# Designing a minibinder against a barstar domain protein

The target was a barstar (barnase inhibitor) domain-containing protein from Microbacterium.

Target sequence: MSERQRRIWKSGVGGSRSRSGGVTSLAEPVHEGAGTAFVTLAGQRKEVAKARWNWNTELGLAVRVVRGRKMRVLAGVFNEFAAALQFPTYFGENKAAFDECIREADEFSRDAGLVVLLTEPDQILADEPVESLSWLIWTLEAAAVEWGMPIALGEWWDRPALPFHVVLAGDDPTIADSTSRWEAAGLSRPGTVDATGEISSL

Starting binder: MEELRKKLKAALAKKEGKIFVSLKENEEGEIALFVRRFKDGKLTIYYFAIVGGEPSFVAVNDSSEEAEKKAKEILEILKEILKELQ

Backbone model:
């Protein structure tokens, strides 16, 4: 067989790994079993805007905003993410199509990684059964782990491991309400992030 | 490319688990085709190339004998679909 057909077994593990709670920076890829891709940012609108500016300019991260008020039901989630993340025009607007599209990192191949900045997180899927939020949490966590797996096959589609994080942003009451509801839906207790992109566990 | 993706996904979805299919094409018309399979809490990704209309298996992220057999099965289904689309 040719070199192109050689099998390559790749675990998601490089040579080192983060300790419990996962990564310490938005610039670090998420690993299987390393915790959640989700973190919180408590701040007013101006403070959140500064943080997203810094993450983009200092860390090279793509920062894409999705607005909780637009995502109270599943259809809103599909539409908001499709617009923010540039899903293909044939996107079928269902859970399976969403799962396929969210795992694709091609649009971000020139970025150091992705931050999905989720504003008004208390409103997302608030008009849906809790199972819908559980599905979203699992889906985004699984996508983050897949982005953290490098592709190194010697092919034109190769890419490095890429960070993928979801930042729940809002003022303190909003974060508290969201954290309670999201944890009830199955989210592991998220850490906090600051304007430099540093993640602190609680 | 969309018709190939849909046909392959439909053919594989009846077998087991969650199946996701995606394709990329470069400027030279070469196609990368990825099959993602979720089973028993494990993600397996099968990588295929289609060059000059000829599909080949490139890699899988699982070194098990089961994964190798599945890759060969998928490749045969992919070949049949490509013949139908000719």
């Amino acid at each position: 067989m040719s070199e192109r057909q050689r099998r390559i077994w790749k675990s998601g593990v490089g040579g080192s790994r983060s300790r419990s709670g996962g990564v310490t920076s938005l610039a670090e890829p998420v690993h299987e079993g390393a915790g959640t891709a989700f973190v919180t940012l408590a701040g007013q609108r101006k403070e959140v805007a500064k943080a997203r500016w810094n993450w983009n300019t200092e860390l090279g991260l793509a920062v894409r905003v999705v607005r909780g008020r637009k995502m109270r039901v599943l259809a809103g989630v599909f539409n908001e993410f499709a617009a923010a993340l540039q899903f293909p025009t044939y996107f079928g607007e269902n859970k399976a199509a969403f799962d396929e599209c969210i795992r694709e990192a091609d649009e971000f191949s020139r970025d150091a990684g992705l931050v999905v900045l989720l504003t008004e997180p208390d409103q997302i899927l608030a008009d849906e059964p809790v199972e819908s939020l559980s599905w979203l949490i699992w889906t985004l966590e699984a996508a983050a782990v897949e982005w953290g797996m490098p592709i190194a096959l010697g092919e034109w589609w190769d890419r490095p491991a890429l960070p993928f994080h979801v930042v729940l942003a809002g003022d303190d009451p909003t974060i508290a309400d969201s954290t309670s509801r999201w944890e009830a839906a199955g989210l592991s207790r998220p850490g906090t992030v600051d304007a430099t992109g540093e993640i602190s566990s609680l | 490319m969309e018709e190939l993706r849909k046909k392959l996904k439909a053919a594989l979805a009846k077998k087991e688990g969650k199946i996701f299919v995606s394709l990329k094409e470069n400027e030279e018309g070469e196609i990368a085709l990825f099959v993602r399979r979720f089973k028993d809490g494990k993600l397996t990704i099968y990588y295929f190339a289609i060059v000059g209309g000829e599909p080949s298996f490139v890699a899988v992220n699982d070194s098990s004998e089961e994964a190798e057999k599945k890759a060969k099965e998928i490749l045969e289904i992919l070949k049949e679909i490509l013949k139908e689309l000719q």

All structures and outcomes here were computed predictions, and none was confirmed by experiment.

## Strands 3 and 4

The first candidate, A59I, was predicted to bind far worse than the starting design. On binder strand 4, A59 had rested against the target's L153, and with isoleucine there, no reliable complex emerged. A bulky, branched side chain probably did not fit the space that alanine's methyl group had filled. The mutation was dropped.

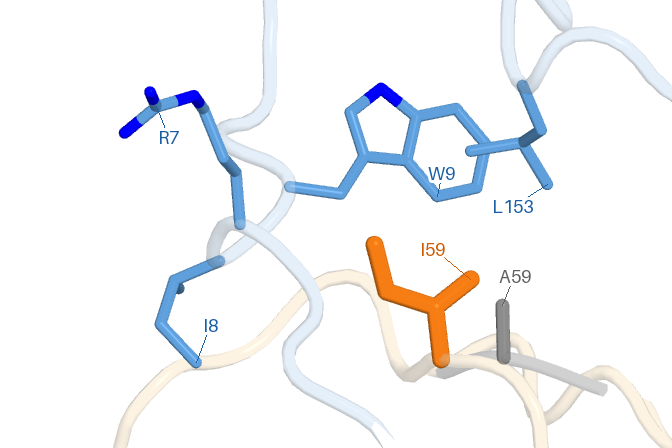
A59I near target R7, I8, W9 and L153, with the old side chain in gray, the new one in orange and target residues in blue. In every panel, a dashed line is a polar contact in that particular model; the description keeps to bonds found in a majority of the models.

F57W seemed not to matter for predicted binding. On strand 4, phenylalanine had only grazed target R7, whereas tryptophan lay against target R6 and I8. The binder's K72 also ended up near that positively charged R6, so repulsion may have offset the extra packing. F57 stayed.

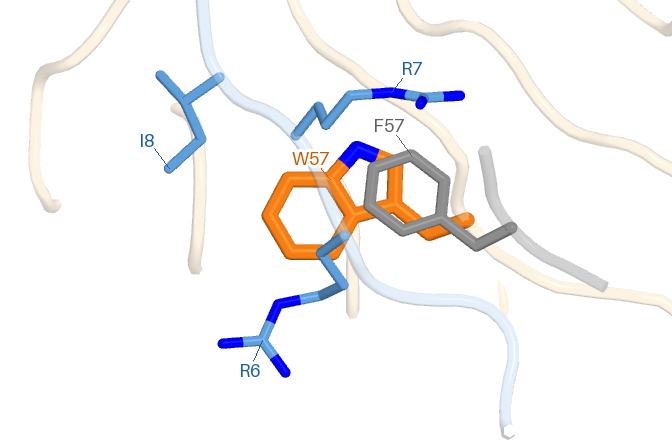
F57W beside target R6, R7 and I8.

A49L left the modelled binding neither tighter nor looser. The longer side chain on strand 3 turned glancing contacts with target R4 and W157 into proper packing. There was apparently room for leucine but little to gain from it, and the starting design remained the best so far.

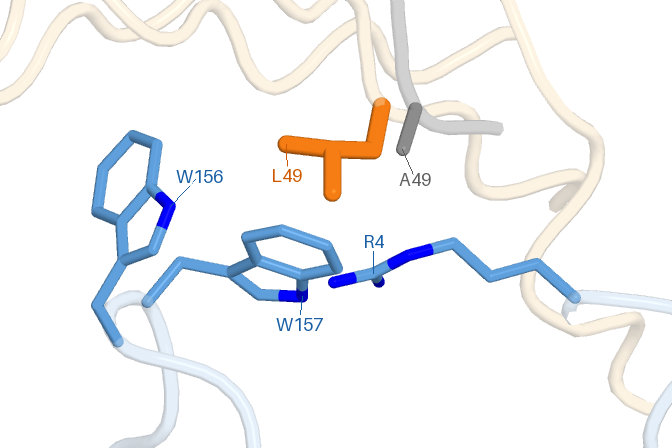
A49L with target R4, W156 and W157.

## The face of the sheet

The candidate combining F34Y and I45V bound worse in the prediction. On strand 2, tyrosine met target W157 just as phenylalanine had. On strand 3, the shorter valine traded target E146 for target W9, and the binder's F38 picked up target A142. Either the added hydroxyl or the lost E146 contact could have been costly, but this pair could not separate them. Neither mutation was kept.

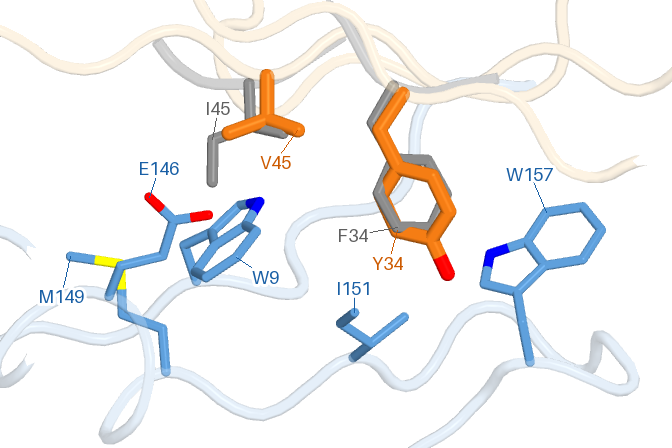
F34Y and I45V among target W9, E146, M149, I151 and W157.

R36W appeared to hurt predicted binding badly. From strand 2, the arginine had leaned on target R103 and E146 and formed a salt bridge with the glutamate. The tryptophan variant could not be placed on the target with confidence, plausibly because a rigid, neutral ring could replace neither arginine's charge nor its flexible reach. R36 was retained.

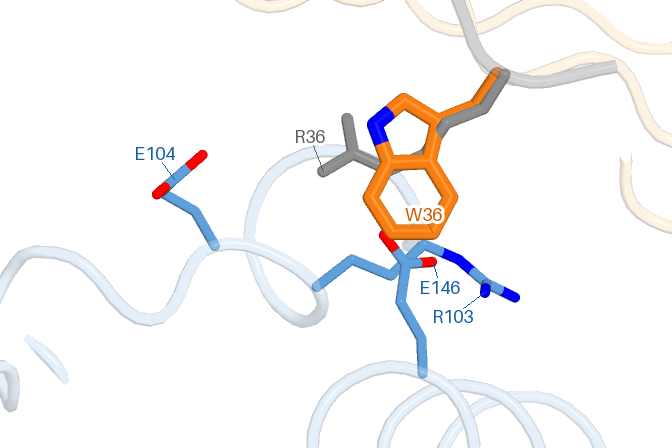
R36W laid onto the earlier design's pose, with target R103, E104 and E146.

V58S made for a looser predicted binder than the best design so far. Valine on strand 4 had touched both E155 and W157 of the target, while serine kept only W157. The small polar side chain probably covered this patch less well, and it was discarded.

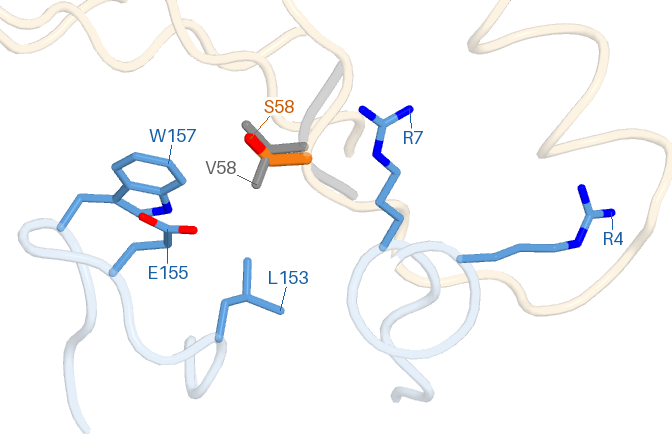
V58S with target R4, R7, L153, E155 and W157.

## Around target W156, and a binder loop

With N26S, the binder was expected to bind about the same. Both asparagine and serine at this strand 1 position sat against target W156, suggesting that either small polar residue could supply the contact. The mutation was not carried forward.

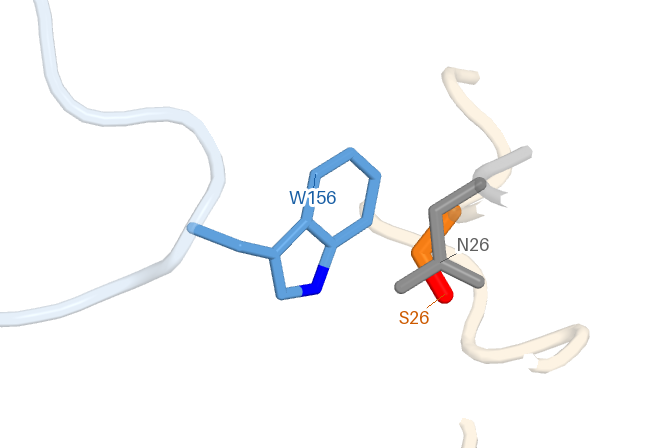
N26S next to target W156.

S63G seemed to make no real difference to computed binding. This binder loop position had no lasting contact with the target as either serine or glycine, which fit the neutral result. The starting design stayed in place.

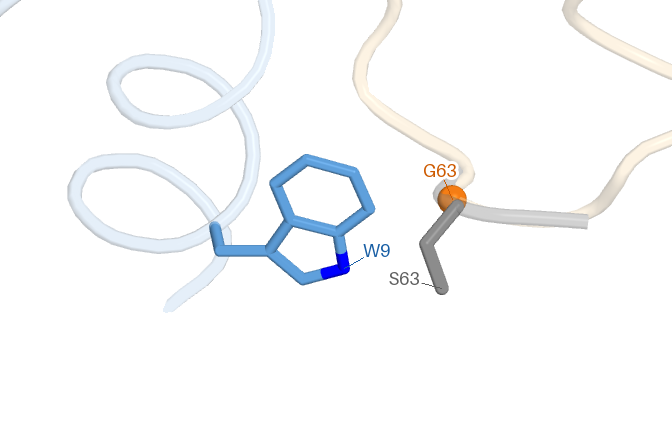
S63G shown with target W9.

I31G was predicted to make a far looser binder. The isoleucine on strand 2 had merely brushed target W156, so its contacts did not explain why the variant lacked a dependable binding pose. Glycine is a poor strand former, and removing the side chain may have undermined the binder's own fold. I31 was kept.

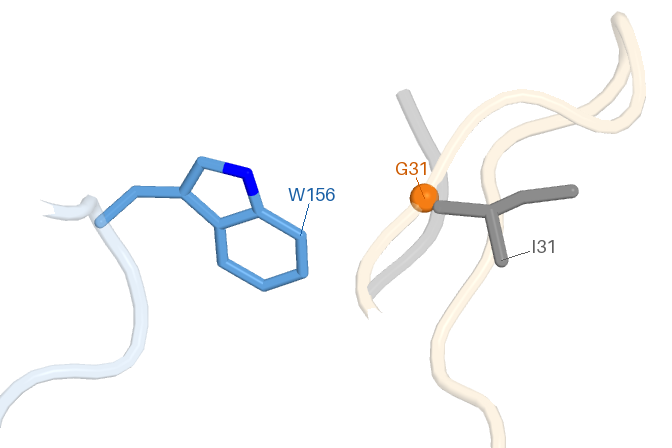
I31G overlaid on the earlier design's pose, beside target W156.

The candidate carrying R5Q and A32D bound far worse in the model, with no convincing placement on the target. R5, on helix 1, had made only faint contact with target Y90 and E100, while A32, on strand 2, had nestled against target W156 and W157. Burying a charged aspartate against those rings was a plausible problem, though losing the arginine could also have contributed. Both mutations were dropped.

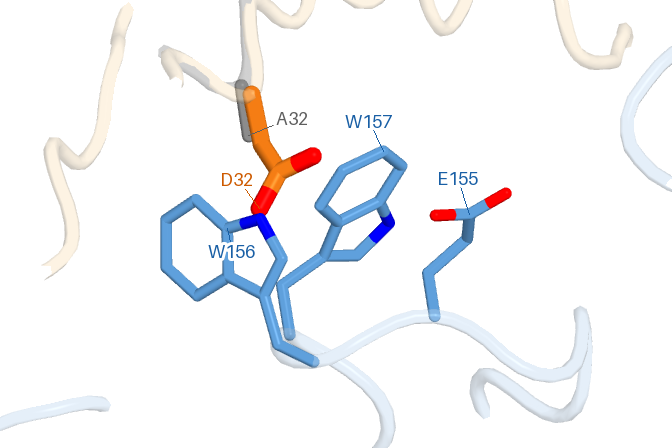
A32D placed on the earlier design's pose, with target E155, W156 and W157.

## The edges of the interface

N61L seemed to help predicted binding. Asparagine on strand 4 had only skimmed target W9, K10 and M149. Leucine settled against W9 and M149, and the binder's V58 gained contact with target R4. A nonpolar side chain probably suited the tryptophan and methionine better than an amide did. This candidate became the best design so far.

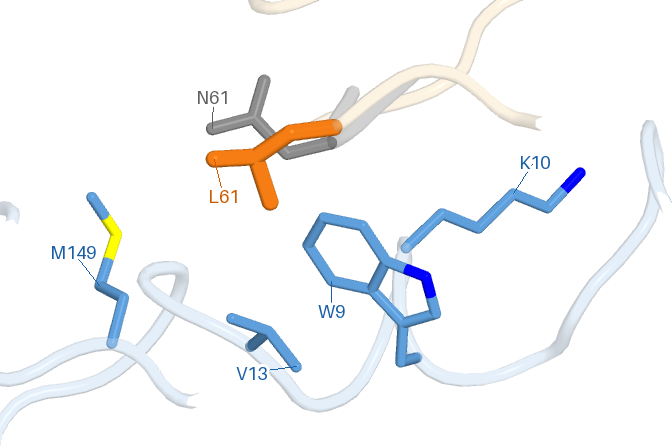
N61L among target W9, K10, V13 and M149.

Adding F38I to that design made a tighter binder by prediction. On strand 2, phenylalanine had pressed against target R103, which isoleucine hardly reached, and the binder's F20 took up contact with R103 instead. Meanwhile, binder V58 lost target R4, and binder L61 lost target W9. The smaller residue may have let the surfaces settle differently, but the contacts offered no clear explanation. F38I was carried forward alongside N61L.

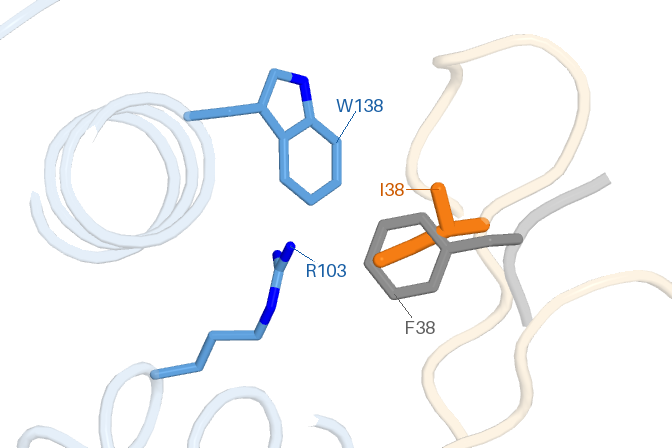
F38I with target R103 and W138.

## The aromatic and acidic patches

F34Y, now tried as a single mutation, was predicted to bind far worse than the best design so far. Tyrosine kept the contact with target W157 and even added target I151, so lost packing was not the explanation. Its hydroxyl may have been buried in nonpolar surroundings without a hydrogen bond partner. That made F34Y a suspect in the earlier pairing with I45V too, although the background differed. Phenylalanine stayed.

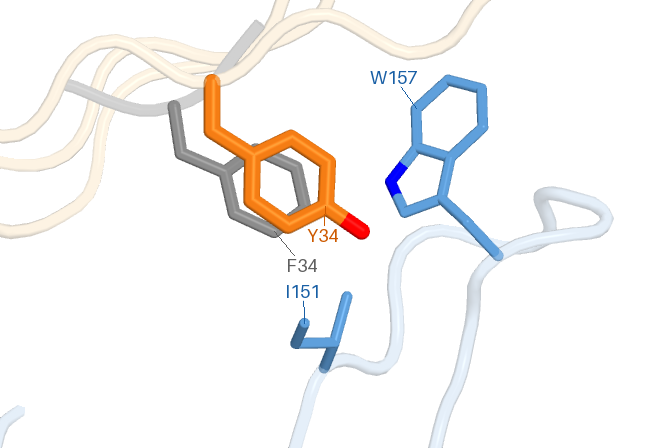
F34Y beside target I151 and W157.

R5M appeared to hurt modelled binding. In the best design so far, R5 on the binder's helix formed a salt bridge with target E100. Methionine made no stable contact, and the bridge between binder R36 and target E104 disappeared as well. The positive charge likely helped hold the binder against this acidic stretch, and R5 was retained.

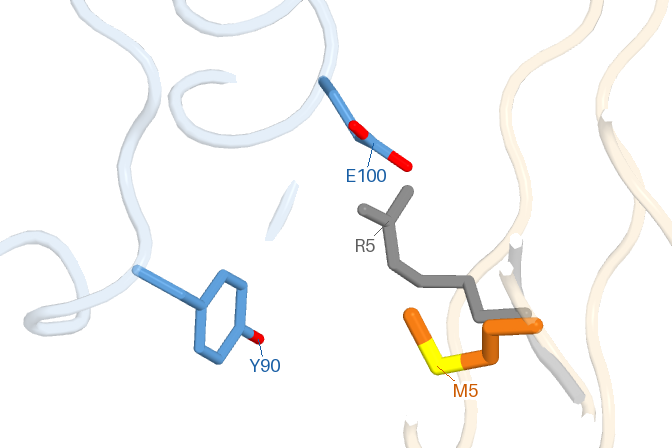
R5M near target Y90 and E100.

Together, I19H and R36Y made a far looser predicted binder. Position 19, on strand 1, had no persistent target contact before or after. Y36 still touched target E146 and hydrogen bonded to it, but arginine's salt bridges to E104 and E146 were gone, as was binder L43's contact with E146.

New contacts did not compensate: binder I38 met target W138, binder L61 met target S11, and binder V60 formed a backbone hydrogen bond with target W9. Losing the charge would fit the R36W result, though histidine might also have disturbed the fold. Neither mutation was kept.

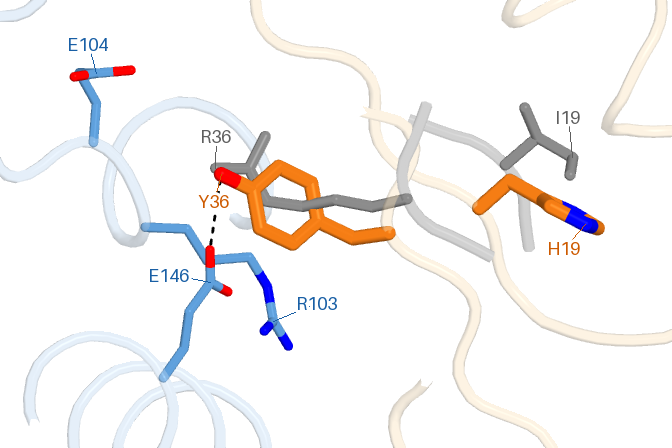
R36Y and I19H, shown with target R103, E104 and E146.

The candidate with F20M and E30K was expected to bind better. On strand 1, methionine covered the same target residues as phenylalanine: D99, E100 and R103. On strand 2, E30 had lightly touched target R4 and W156, and lysine grazed only W156.

Elsewhere, binder L61 regained target W9, and binder R36 lay against target R103 despite their like charges. Binder L43 and Y47 lost target E146 and I151, respectively. A flexible methionine may have fitted more comfortably, or lysine may have suited the acidic target, but neither was tested alone. Both joined the best design so far.

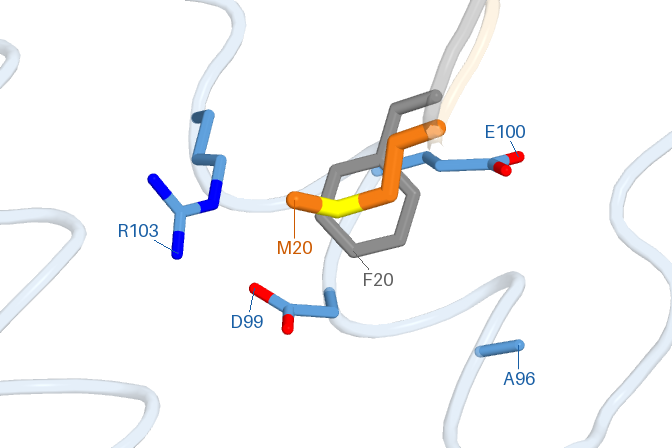
F20M with target A96, D99, E100 and R103.

Combining A32M with V58L seemed to hurt predicted binding severely. Both larger residues kept contact with target W157, but position 32 lost target W156 and position 58 lost target E155. Binder F34 also came away from target W157, and binder A59 from target L153. Extra bulk at one or both sites probably propped the surfaces apart, and the pair was discarded.

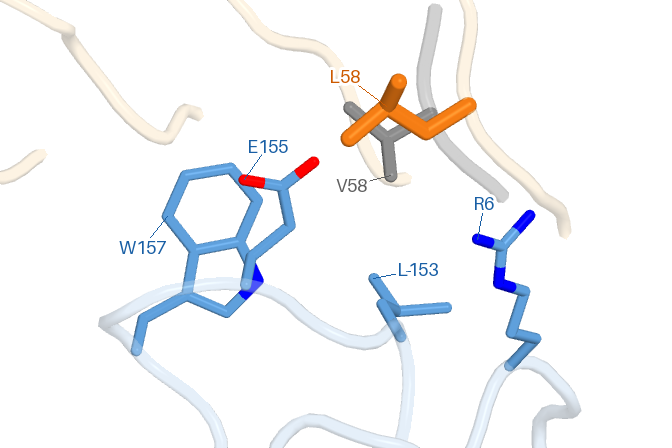
V58L among target R6, L153, E155 and W157.

## The whole interface

The best design overall carried F20M, E30K, F38I and N61L. It was predicted to bind far better than the starting design, with a confidently modelled interface.

Final binder: MEELRKKLKAALAKKEGKIMVSLKENEEGKIALFVRRIKDGKLTIYYFAIVGGEPSFVAVLDSSEEAEKKAKEILEILKEILKELQ

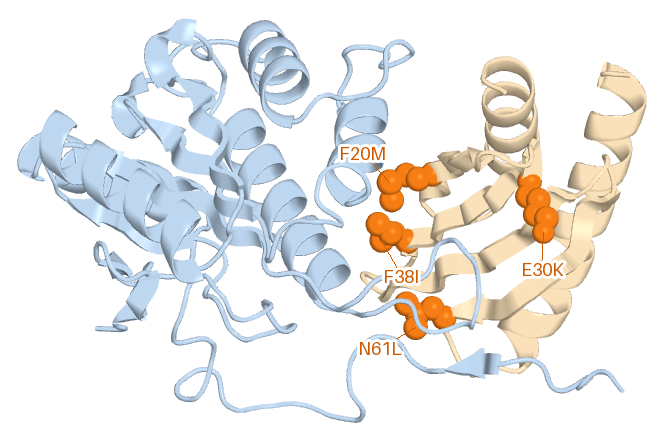
The whole final complex, with the target in pale blue, the binder in pale orange and the side chains that differ from the start as orange spheres.

The predictions favored a binder that met the target's acidic residues with positive charges. Binder R5 and K9 paired with target E100, K18 with target D99, K24 with target E104 and D106, and R36 with target E104 and E146. Every candidate that removed R5 or R36 fared worse, although some carried a second mutation.

They also favored a close, largely nonpolar fit over target L153, W156 and W157. On the binder, that meant small alanines at 32 and 59, phenylalanine at 34 and valine at 58, supported by the ring of Y47. Leucine at binder position 61 suited target W9 and M149, isoleucine was preferred to phenylalanine at 38, and M20 and K30 were favored as a pair.

The changes to avoid on the binder, by these predictions, were added bulk at 59 or at 32 and 58 together, a hydroxyl on the ring at 34, serine at 58 and glycine at 31. Extra packing at 49 or 57 brought no predicted benefit, so matching each patch in size and chemistry appeared to matter more than adding contacts.